# Engineering an antibody Fv against PPT2

The target is human lysosomal thioesterase PPT2.

Target sequence: SYKPVIVVHGLFDSSYSFRHLLEYINETHPGTVVTVLDLFDGRESLRPLWEQVQGFREAVVPIMAKAPQGVHLICYSQGGLVCRALLSVMDDHNVDSFISLSSPQMGQYGDTDYLKWLFPTSMRSNLYRICYSPWGQEFSICNYWHDPHHDDLYLNASSFLALINGERDHPNATVWRKNFLRVGHLVLIGGPDDGVITPWQSSFFGFYDANETVLEMEEQLVYLRDSFGLKTLLARGAIVRCPMAGISHTAWHSNRTLYETCIEPWLS

Starting Fv, numbered sequentially along each chain: VH: QVQLVQSGAEVKKPGSSVKVSCKASGGTFSSYAISWVRQAPGQGLEYLGYIIPIFGTAEYNEKFKGRVTITADKSTSTAYMELSSLRSEDTAVYYCARVDFDEYGSYGMDVWGQGTMVTVSS VL: DVVMTQSPLSLPVTLGQPASISCRSSQSLVWRDGNTYLNWFQQRPGQSPRRLIYKVSDRDSGVPDRFSGSGSGTDFTLKISRVEAEDVGVYYCMQGTHWPYTFGQGTKLEIK

In silico complex, binder last:
């Protein structure tokens, strides 16, 4: 039989969004137990990410306990950050495949359609003023906002991303790295036509330098220092990169070709 | 100059709800936060919650546990605070206040509305 | 919740004399960026509060320089170098570091 699959949704999202993904899994892996976690839906997805991590941790514990052979995680958008933090804080997780579905793993620096609708001018150059404040850090978007032009503010103010990336000193960093490295495979999915994740290479641990030139994962300081285990995972052959063009942000979990190519092979 | 103008005084019965509006003029409404603070007669100030209109959602003081809802309408530059299941101890002046986000870190409610008296009596 | 304790709660002062109000927090108010988000507000009788001081010692625009703030960590002070008649009212400290943000009890300043 197949390992159980746990699905974690993204910002402004809910379990209903994954109905097509569930159909694909049922067709290719019949009998697989799939749980789409119904927590922090809609506006609740703006709760602080550490609060979300704690809630999802409580939900996954009994699922993992019933599956001693292991489980898989499919984590979409903001949910991929929640899942990476879960893997760091849980010393007893049994995750085989961690499938990161168009997630802003190195942060976000872009005007979403949501922000553009609200402001006729770009807000990305000014959002740091809100996000790198105590008021802003109470909202999940600000927990992974990464302004490459204010990196010192990011490093000092981030309550979440700078910590789980090992960019700011934390007493648990060594334990978090050890826990994360227990994962069997890290499957990175994303693409240039996403339209929301900015830069889209954030889904592959790439990000902007101060000139907004994208540096790939292997050029990032957190990779070079192996801060949370990326270099070790790559050397072990555990990182799978699956880029796909032509898919918009809301379509990653409802594209059959994407599923068959990037997800299905990892659901043993 | 930014100004905040609140809706008028209300008299309510226990168990009902009240919705207070706070209309902003001047400045860029979505670029700052709107806080809600109340003051019972002869008492100090108590923080209810705040909204950052660009995110469209609010943070709430747990003390009010599901009774308060804070919203914003960006098209009219108006924030709202709704308090449900009213009790006599909710009698207070309710203030809205702006929190501006600038490079100097001046995050402490620099502009206040005139206040809205809400009286809860049977 | 962070408890903010003000002292004194009532402060009668002779015109032209200095006034000093203490505020103590139950936790450090230094946020992870190194800043301390401690604010002082003045509420004159019948009026909305007005911010005087932010970040411990920074005066708001239009606040007379006879008002000054100082302190660090958990202990903070608002001073008025020479009290004027217009200074009558209640003064509140507030912390903006730890949600939920909280106020001191208030200090009523009166002219004796």
């Amino acid at each position: 039989s197949y390992k159980p699959v746990i699905v974690v949704h993204g910002l402004f999202d809910s379990s209903y969004s994954f109905r097509h993904l569930l159909e694909y899994i049922n067709e290719t892996h019949p009998g697989t137990v799939v749980t789409v976690l119904d927590l922090f839906d809609g506006r609740e997805s703006l709760r602080p990410l550490w609060e979300q991590v704690q809630g999802f941790r409580e939900a996954v514990v009994p699922i993992m306990a019933k599956a001693p052979q292991g489980v898989h995680l499919i984590c979409y958008s903001q949910g991929g950050l929640v899942c990476r933090a879960l893997l760091s804080v849980m010393d007893d997780h049994n995750v085989d495949s961690f499938i990161s579905l168009s997630s802003p793993q190195m942060g976000q620096y872009g005007d979403t359609d949501y922000l553009k609708w609200l402001f006729p001018t770009s807000m990305r150059s000014n959002l740091y003023r809100i996000c790198y404040s105590p008021w802003g850090q109470e909202f999940s978007i600000c927990n992974y906002w990464h302004d490459p032009h204010h990196d010192d503010l990011y490093l000092n103010a981030s309550s979440f991303l700078a910590l789980i990336n090992g960019e700011r000193d934390h007493p648990n960093a060594t334990v978090w790295r050890k826990n994360f490295l227990r994962v069997g495979h890290l499957v990175l999915i994303g693409g240039p036509d996403d339209g929301v994740i900015t830069p889209w290479q954030s889904s592959f641990f790439g990000f902007y330098d101060a000139n907004e030139t994208v540096l790939e994962m292997e050029e990032q300081l957190v990779y070079l220092r192996d801060s949370f285990g990326l270099k070790t995972l790559l050397a072990r052959g555990a990182i799978v990169r699956c880029p796909m063009a032509g898919i918009s942000h809301t379509a990653w979990h409802s594209n059959r070709t994407l599923y068959e190519t990037c997800i299905e092979p990892w659901l043993s | 100059q930014v100004q905040l103008v609140q809706s008028g005084a209300e008299v309510k019965k226990p168990g009902s709800s009240v919705k207070v509006s706070c209309k902003a003029s001047g400045g860029t409404f979505s670029s700052y936060a709107i806080s809600w603070v109340r003051q019972a007669p002869g008492q100090g100030l108590e923080y209810l919650g705040y909204i950052i209109p660009i995110f469209g959602t609010a943070e709430y003081n747990e003390k009010f546990k599901g009774r308060v809802t804070i919203t914003a309408d960006k098209s009219t530059s108006t924030a709202y605070m709704e308090l449900s299941s009213l009790r006599s101890e909710d009698t207070a002046v309710y203030y809205c206040a702006r929190v501006d986000f600038d490079e100097y870190g001046s995050y402490g409610m620099d502009v206040w509305g005139q206040g809205t008296m809400v009286t809860v009596s049977s | 919740d962070v408890v903010m304790t003000q002292s004194p709660l009532s402060l009668p002062v002779t015109l032209g004399q200095p006034a000093s109000i203490s505020c103590r927090s139950s936790q450090s108010l230094v946020w992870r960026d190194g800043n301390t988000y401690l604010n002082w507000f003045q509420q004159r009788p019948g009026q909305s509060p007005r911010r005087l001081i932010y970040k411990v010692s920074d005066r708001d625009s239009g606040v007379p320089d006879r008002f000054s703030g100082s302190g660090s960590g958990t202990d903070f002070t608002l001073k008025i170098s020479r009290v004027e008649a217009e200074d009558v009212g209640v003064y509140y400290c507030m912390q903006g570091t730890h949600w939920p943000y909280t106020f001191g009890q208030g200090t009523k300043l009166e002219i004796k």

All structures and changes in binding are computed predictions, not measurements.

## Trial 1: light R32L

Light R32, in CDR-L1, rests against target N156, A157 and S159 and hydrogen-bonds to the A157 backbone, near the like-charged target R168. With R32L, predicted affinity decreases slightly, so the starting design remains the current lead. Leucine still touches A157 and S159, but losing the hydrogen bond may cost more than relieving the repulsion gains.

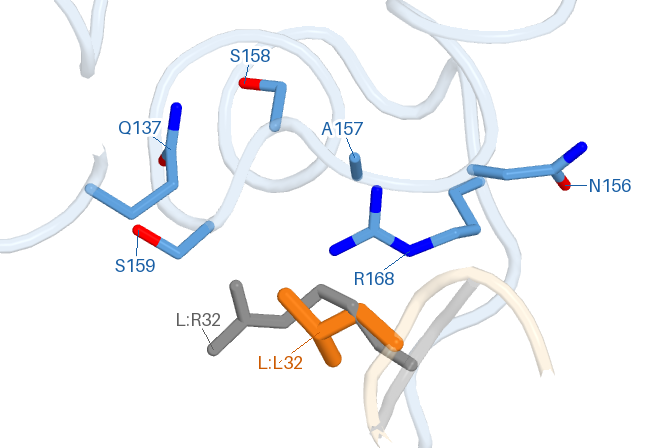
Light R32L near target N156, A157, S159 and R168, with the old side chain gray, the new one orange and target residues blue. The close-ups each come from a single predicted structure, whose polar contacts are dashed; only those that persist from model to model count as bonds in the text.

## Trial 2: heavy S31F and E59N

Heavy S31, in CDR-H1, only grazes target I130. Heavy E59, in CDR-H2, forms a salt bridge with target R47 but lies against the acidic E138. With S31F and E59N, the Fv is predicted to bind more tightly and becomes the current lead.

The phenylalanine covers target M123, N126 and I130, while the asparagine brushes E138 and F139. Added nonpolar contact or relief of charge repulsion could explain the gain; this trial cannot separate them.

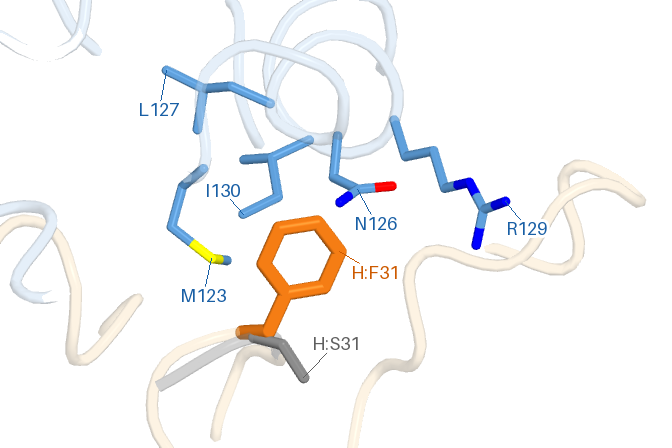
Heavy S31F beside target M123, N126 and I130.

## Trial 3: heavy F31S and V99T

Heavy F31S removes the ring lying on target M123, N126 and I130, and V99T alters a CDR-H3 valine touching target W135. Predicted affinity probably decreases, and neither replacement is kept. Neither new residue holds a steady contact, and threonine's hydroxyl may suit the tryptophan less well than valine's methyl group.

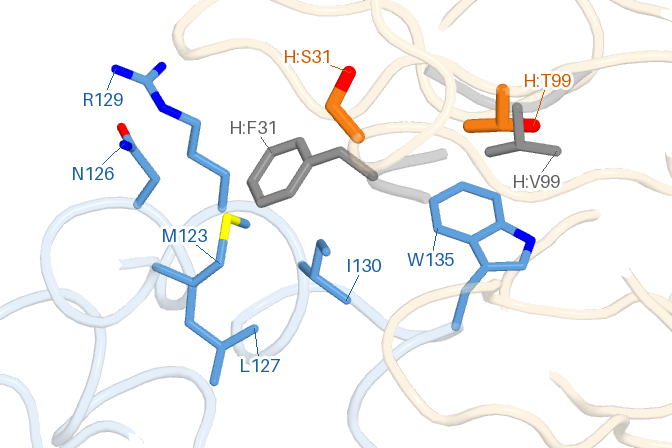
Heavy F31S and V99T with target M123, N126, I130 and W135.

## Trial 4: heavy F31S and I54L

The same reversion accompanies heavy I54L, at a CDR-H2 position contacting target F119 and M123. Predicted affinity is about the same, and the current lead stands. Leucine retains F119, while serine only skims target I130. Unless the leucine compensates, the ring of heavy F31 contributes less than its contacts suggest.

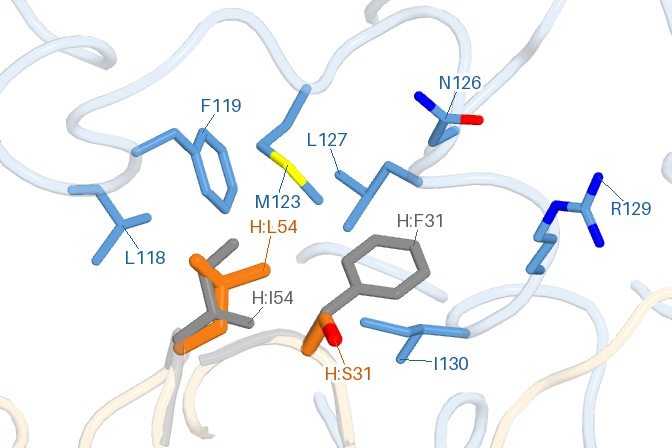
Heavy I54L and F31S with target F119, M123, N126 and I130.

## Trial 5: heavy F31S and light H98R

Heavy F31S now joins light H98R, at a CDR-L3 position with no stable target contact. The variant is predicted to bind about as tightly as the current lead and is not adopted. Arginine does not engage the target either. Heavy F31 again seems dispensable, which points indirectly to heavy E59N in trial 2.

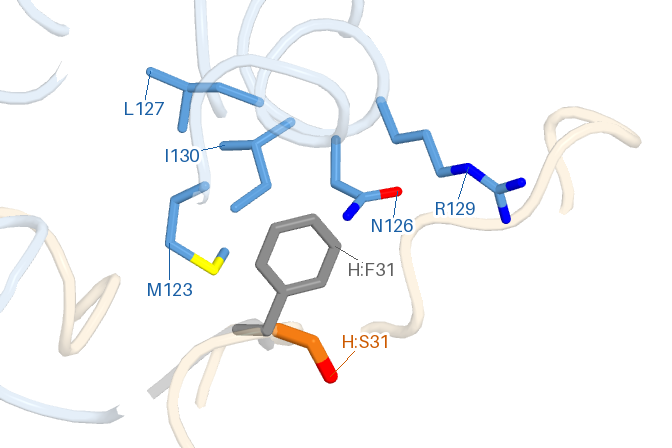
Heavy F31S near target M123, N126 and I130.

## Trial 6: heavy F31S and F101L

Heavy F101, in CDR-H3, nestles among target R129, I130, S133 and W135. Combining F101L with F31S is expected to reduce affinity, and both are discarded. Leucine reaches only I130 and W135, and serine makes no lasting contact. Since F31S is tolerated in trials 4 and 5, loss of the broad F101 ring is the likelier cause.

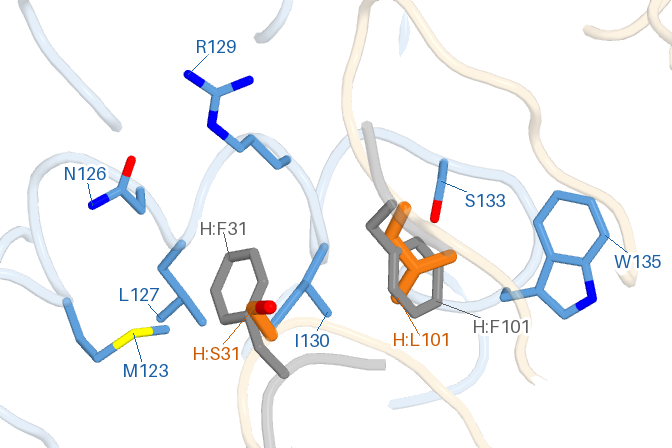
Heavy F101L and F31S with target M123, R129, I130, S133 and W135.

## Trial 7: heavy T57A, light K55E and light Y101R

Heavy T57 (CDR-H2) touches target L46 and F139, whereas light K55 (CDR-L2) has no steady partner. Light Y101 (CDR-L3) contacts target W135 and hydrogen-bonds to the P134 backbone. With T57A, K55E and Y101R, predicted affinity increases slightly, and all three enter the current lead.

Alanine preserves the threonine's contacts, and glutamate stays off the target. Arginine gives up the backbone bond but keeps W135 and forms a salt bridge with target E138, which also gains a hydrogen bond from heavy Y50. Better pairing of this acid is a plausible explanation, although no replacement is tested alone.

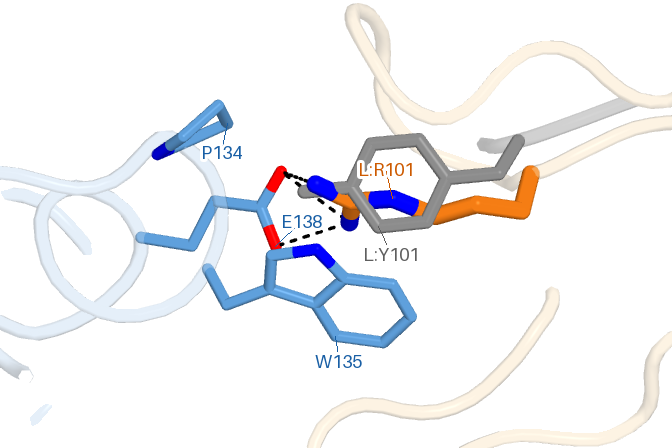
Light Y101R with target P134, W135 and E138.

## Trial 8: heavy G108P

Heavy G108, in CDR-H3, makes no consistent target contact. G108P leaves predicted affinity essentially unchanged and is set aside. Proline meets target W135, which also hydrogen-bonds to heavy S106, but heavy F31 and F55 lose target I130. Such gains and losses may cancel.

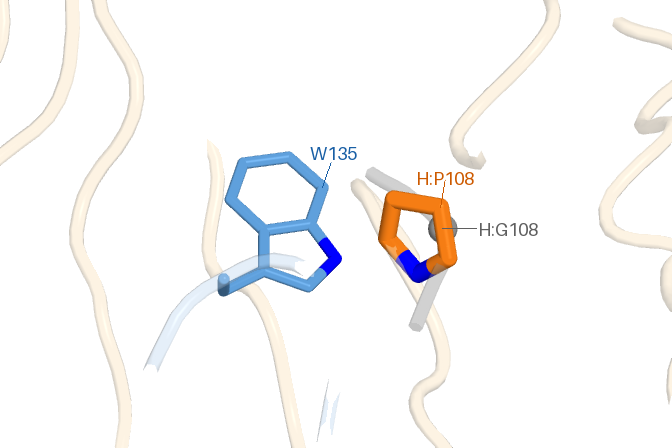
Heavy G108P beside target W135.

## Trial 9: heavy I54K and A58I

In CDR-H2, heavy I54 lies against target F119, and heavy A58 just reaches target F139. With I54K and A58I, the Fv is predicted to bind more weakly, so the current lead is retained.

The Fv shifts on the target. Lysine hydrogen-bonds to the backbone of target W117, the isoleucine backbone bonds to target R47, and heavy F31 leaves its patch. Either charge in a nonpolar region or added bulk could be responsible.

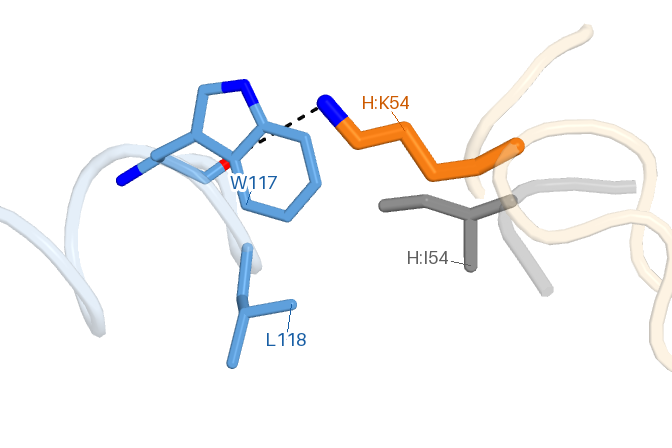
Heavy I54K near target W117 and L118, with the old binder laid onto the new pose.

## Trial 10: heavy G27Y and G56E

Heavy G27 (CDR-H1) has no regular target contact, while the backbone of heavy G56 (CDR-H2) hydrogen-bonds to target R43. Together, G27Y and G56E are expected to have little effect on affinity and are not kept. Tyrosine finds no partner, and glutamate preserves the bond, presumably because it needs no particular side chain. CDR-H1 trades contacts around target M123 for others at W117 and F119.

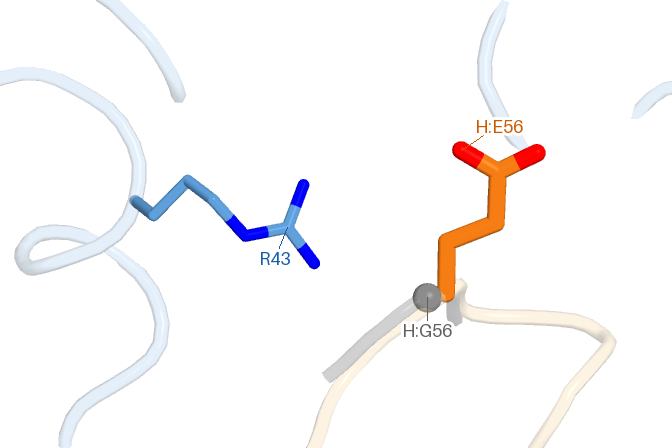
Heavy G56E beside target R43.

## Trial 11: heavy F31S, heavy D102G and light E55K

Heavy F31S is combined with heavy D102G, at a CDR-H3 position grazing target R129, and light E55K, which reverts a noncontacting residue. Predicted affinity hardly moves, and the current lead stays. Serine and glycine touch the target only faintly and lysine makes no steady contact, suggesting that these positions are peripheral.

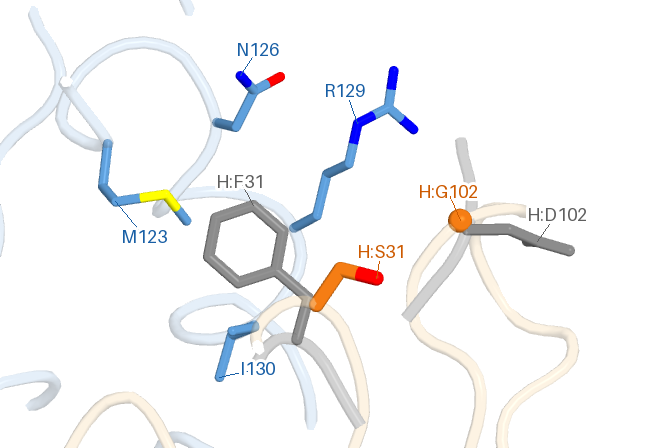
Heavy F31S and D102G with target M123, N126, R129 and I130.

## Trial 12: heavy G56E, heavy G108P and light G96S

Heavy G56E, by target R43, and G108P, at a noncontacting glycine, return with light G96S, at a CDR-L3 glycine that skims target P134 and W135. This variant is predicted to bind slightly more tightly and becomes the current lead.

Proline and serine both settle against W135, and the R43 bond persists. A closer fit around the tryptophan may explain the gain. Both heavy replacements appear in earlier neutral variants, so the serine or the combination may be what matters.

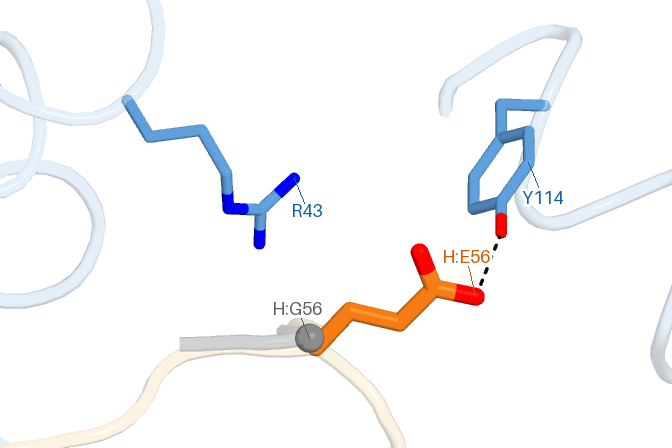
Heavy G56E with target R43 and Y114.

## Trial 13: light W31V

Light W31, in CDR-L1, spans target Y132, S133, P134, Q137 and A157. With W31V, predicted affinity stays about level, and the replacement is not adopted. Valine merely brushes P134; the contacts do not explain why so much packing can be spared.

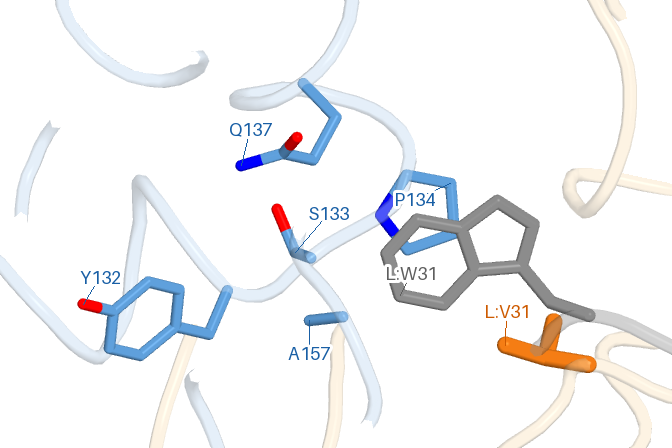
Light W31V with target Y132, S133, P134, Q137 and A157.

## Trial 14: heavy Y50V and F101D

Heavy Y50, in CDR-H2, contacts target W135 and F139 and hydrogen-bonds to E138 and the W135 backbone. Heavy F101 lies on target R129, I130, S133 and W135. With Y50V and F101D, predicted affinity decreases sharply, and both are rejected.

Valine loses steady contact, and aspartate only grazes R129 and I130. Stripping aromatic packing from W135 and placing a charge near nonpolar surface probably both hurt, though each replacement's share is unknown.

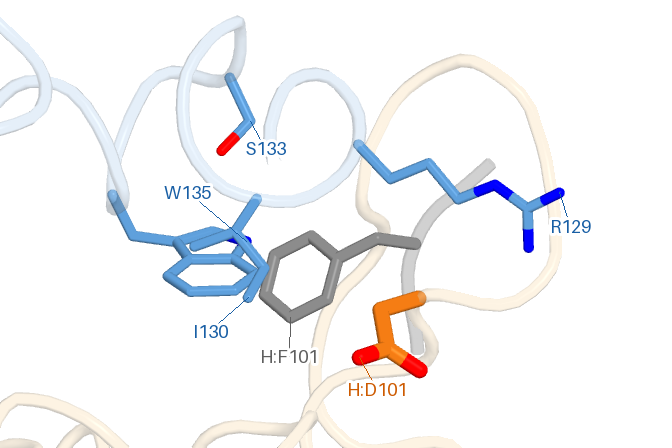
Heavy F101D with target R129, I130, S133 and W135.

## The final design and what the predictions favor

The best design comes from trial 12 and is predicted to bind far more tightly than the start. It carries heavy S31F, G56E, T57A, E59N and G108P, and light K55E, G96S and Y101R.

Final sequence: VH: QVQLVQSGAEVKKPGSSVKVSCKASGGTFSFYAISWVRQAPGQGLEYLGYIIPIFEAANYNEKFKGRVTITADKSTSTAYMELSSLRSEDTAVYYCARVDFDEYGSYPMDVWGQGTMVTVSS VL: DVVMTQSPLSLPVTLGQPASISCRSSQSLVWRDGNTYLNWFQQRPGQSPRRLIYEVSDRDSGVPDRFSGSGSGTDFTLKISRVEAEDVGVYYCMQSTHWPRTFGQGTKLEIK

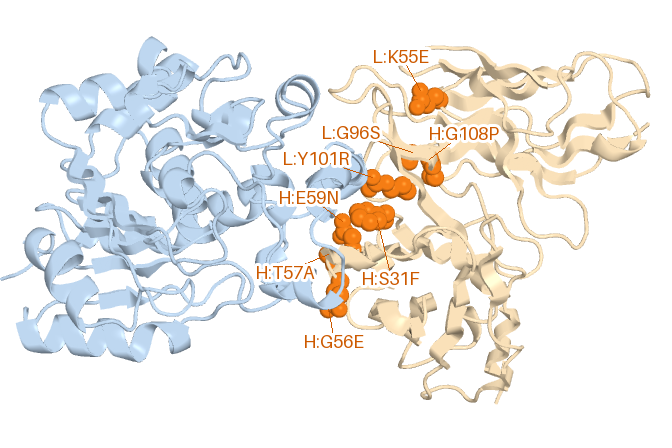
The final complex, with the target pale blue, the binder pale orange and side chains that differ from the start as orange spheres.

The predictions favor a binder that encloses target W135 and covers neighboring I130 and F139. Aromatic rings at heavy 50 and 101 appear to carry this interface, supported by compact residues at heavy 99, heavy 108 and light 96. Hydrophobic side chains at heavy 52, 54 and 55 cover the adjoining nonpolar surface. Near target E138, the favored designs have a neutral residue at heavy 59 and a positive one at light 101, while arginine is slightly preferred to leucine at light 32.

Large rings at heavy 31 and light 31 appear optional. The changes to avoid are shrinking the central aromatics, introducing an acid at heavy 101, and combining charge at heavy 54 with bulk at heavy 58.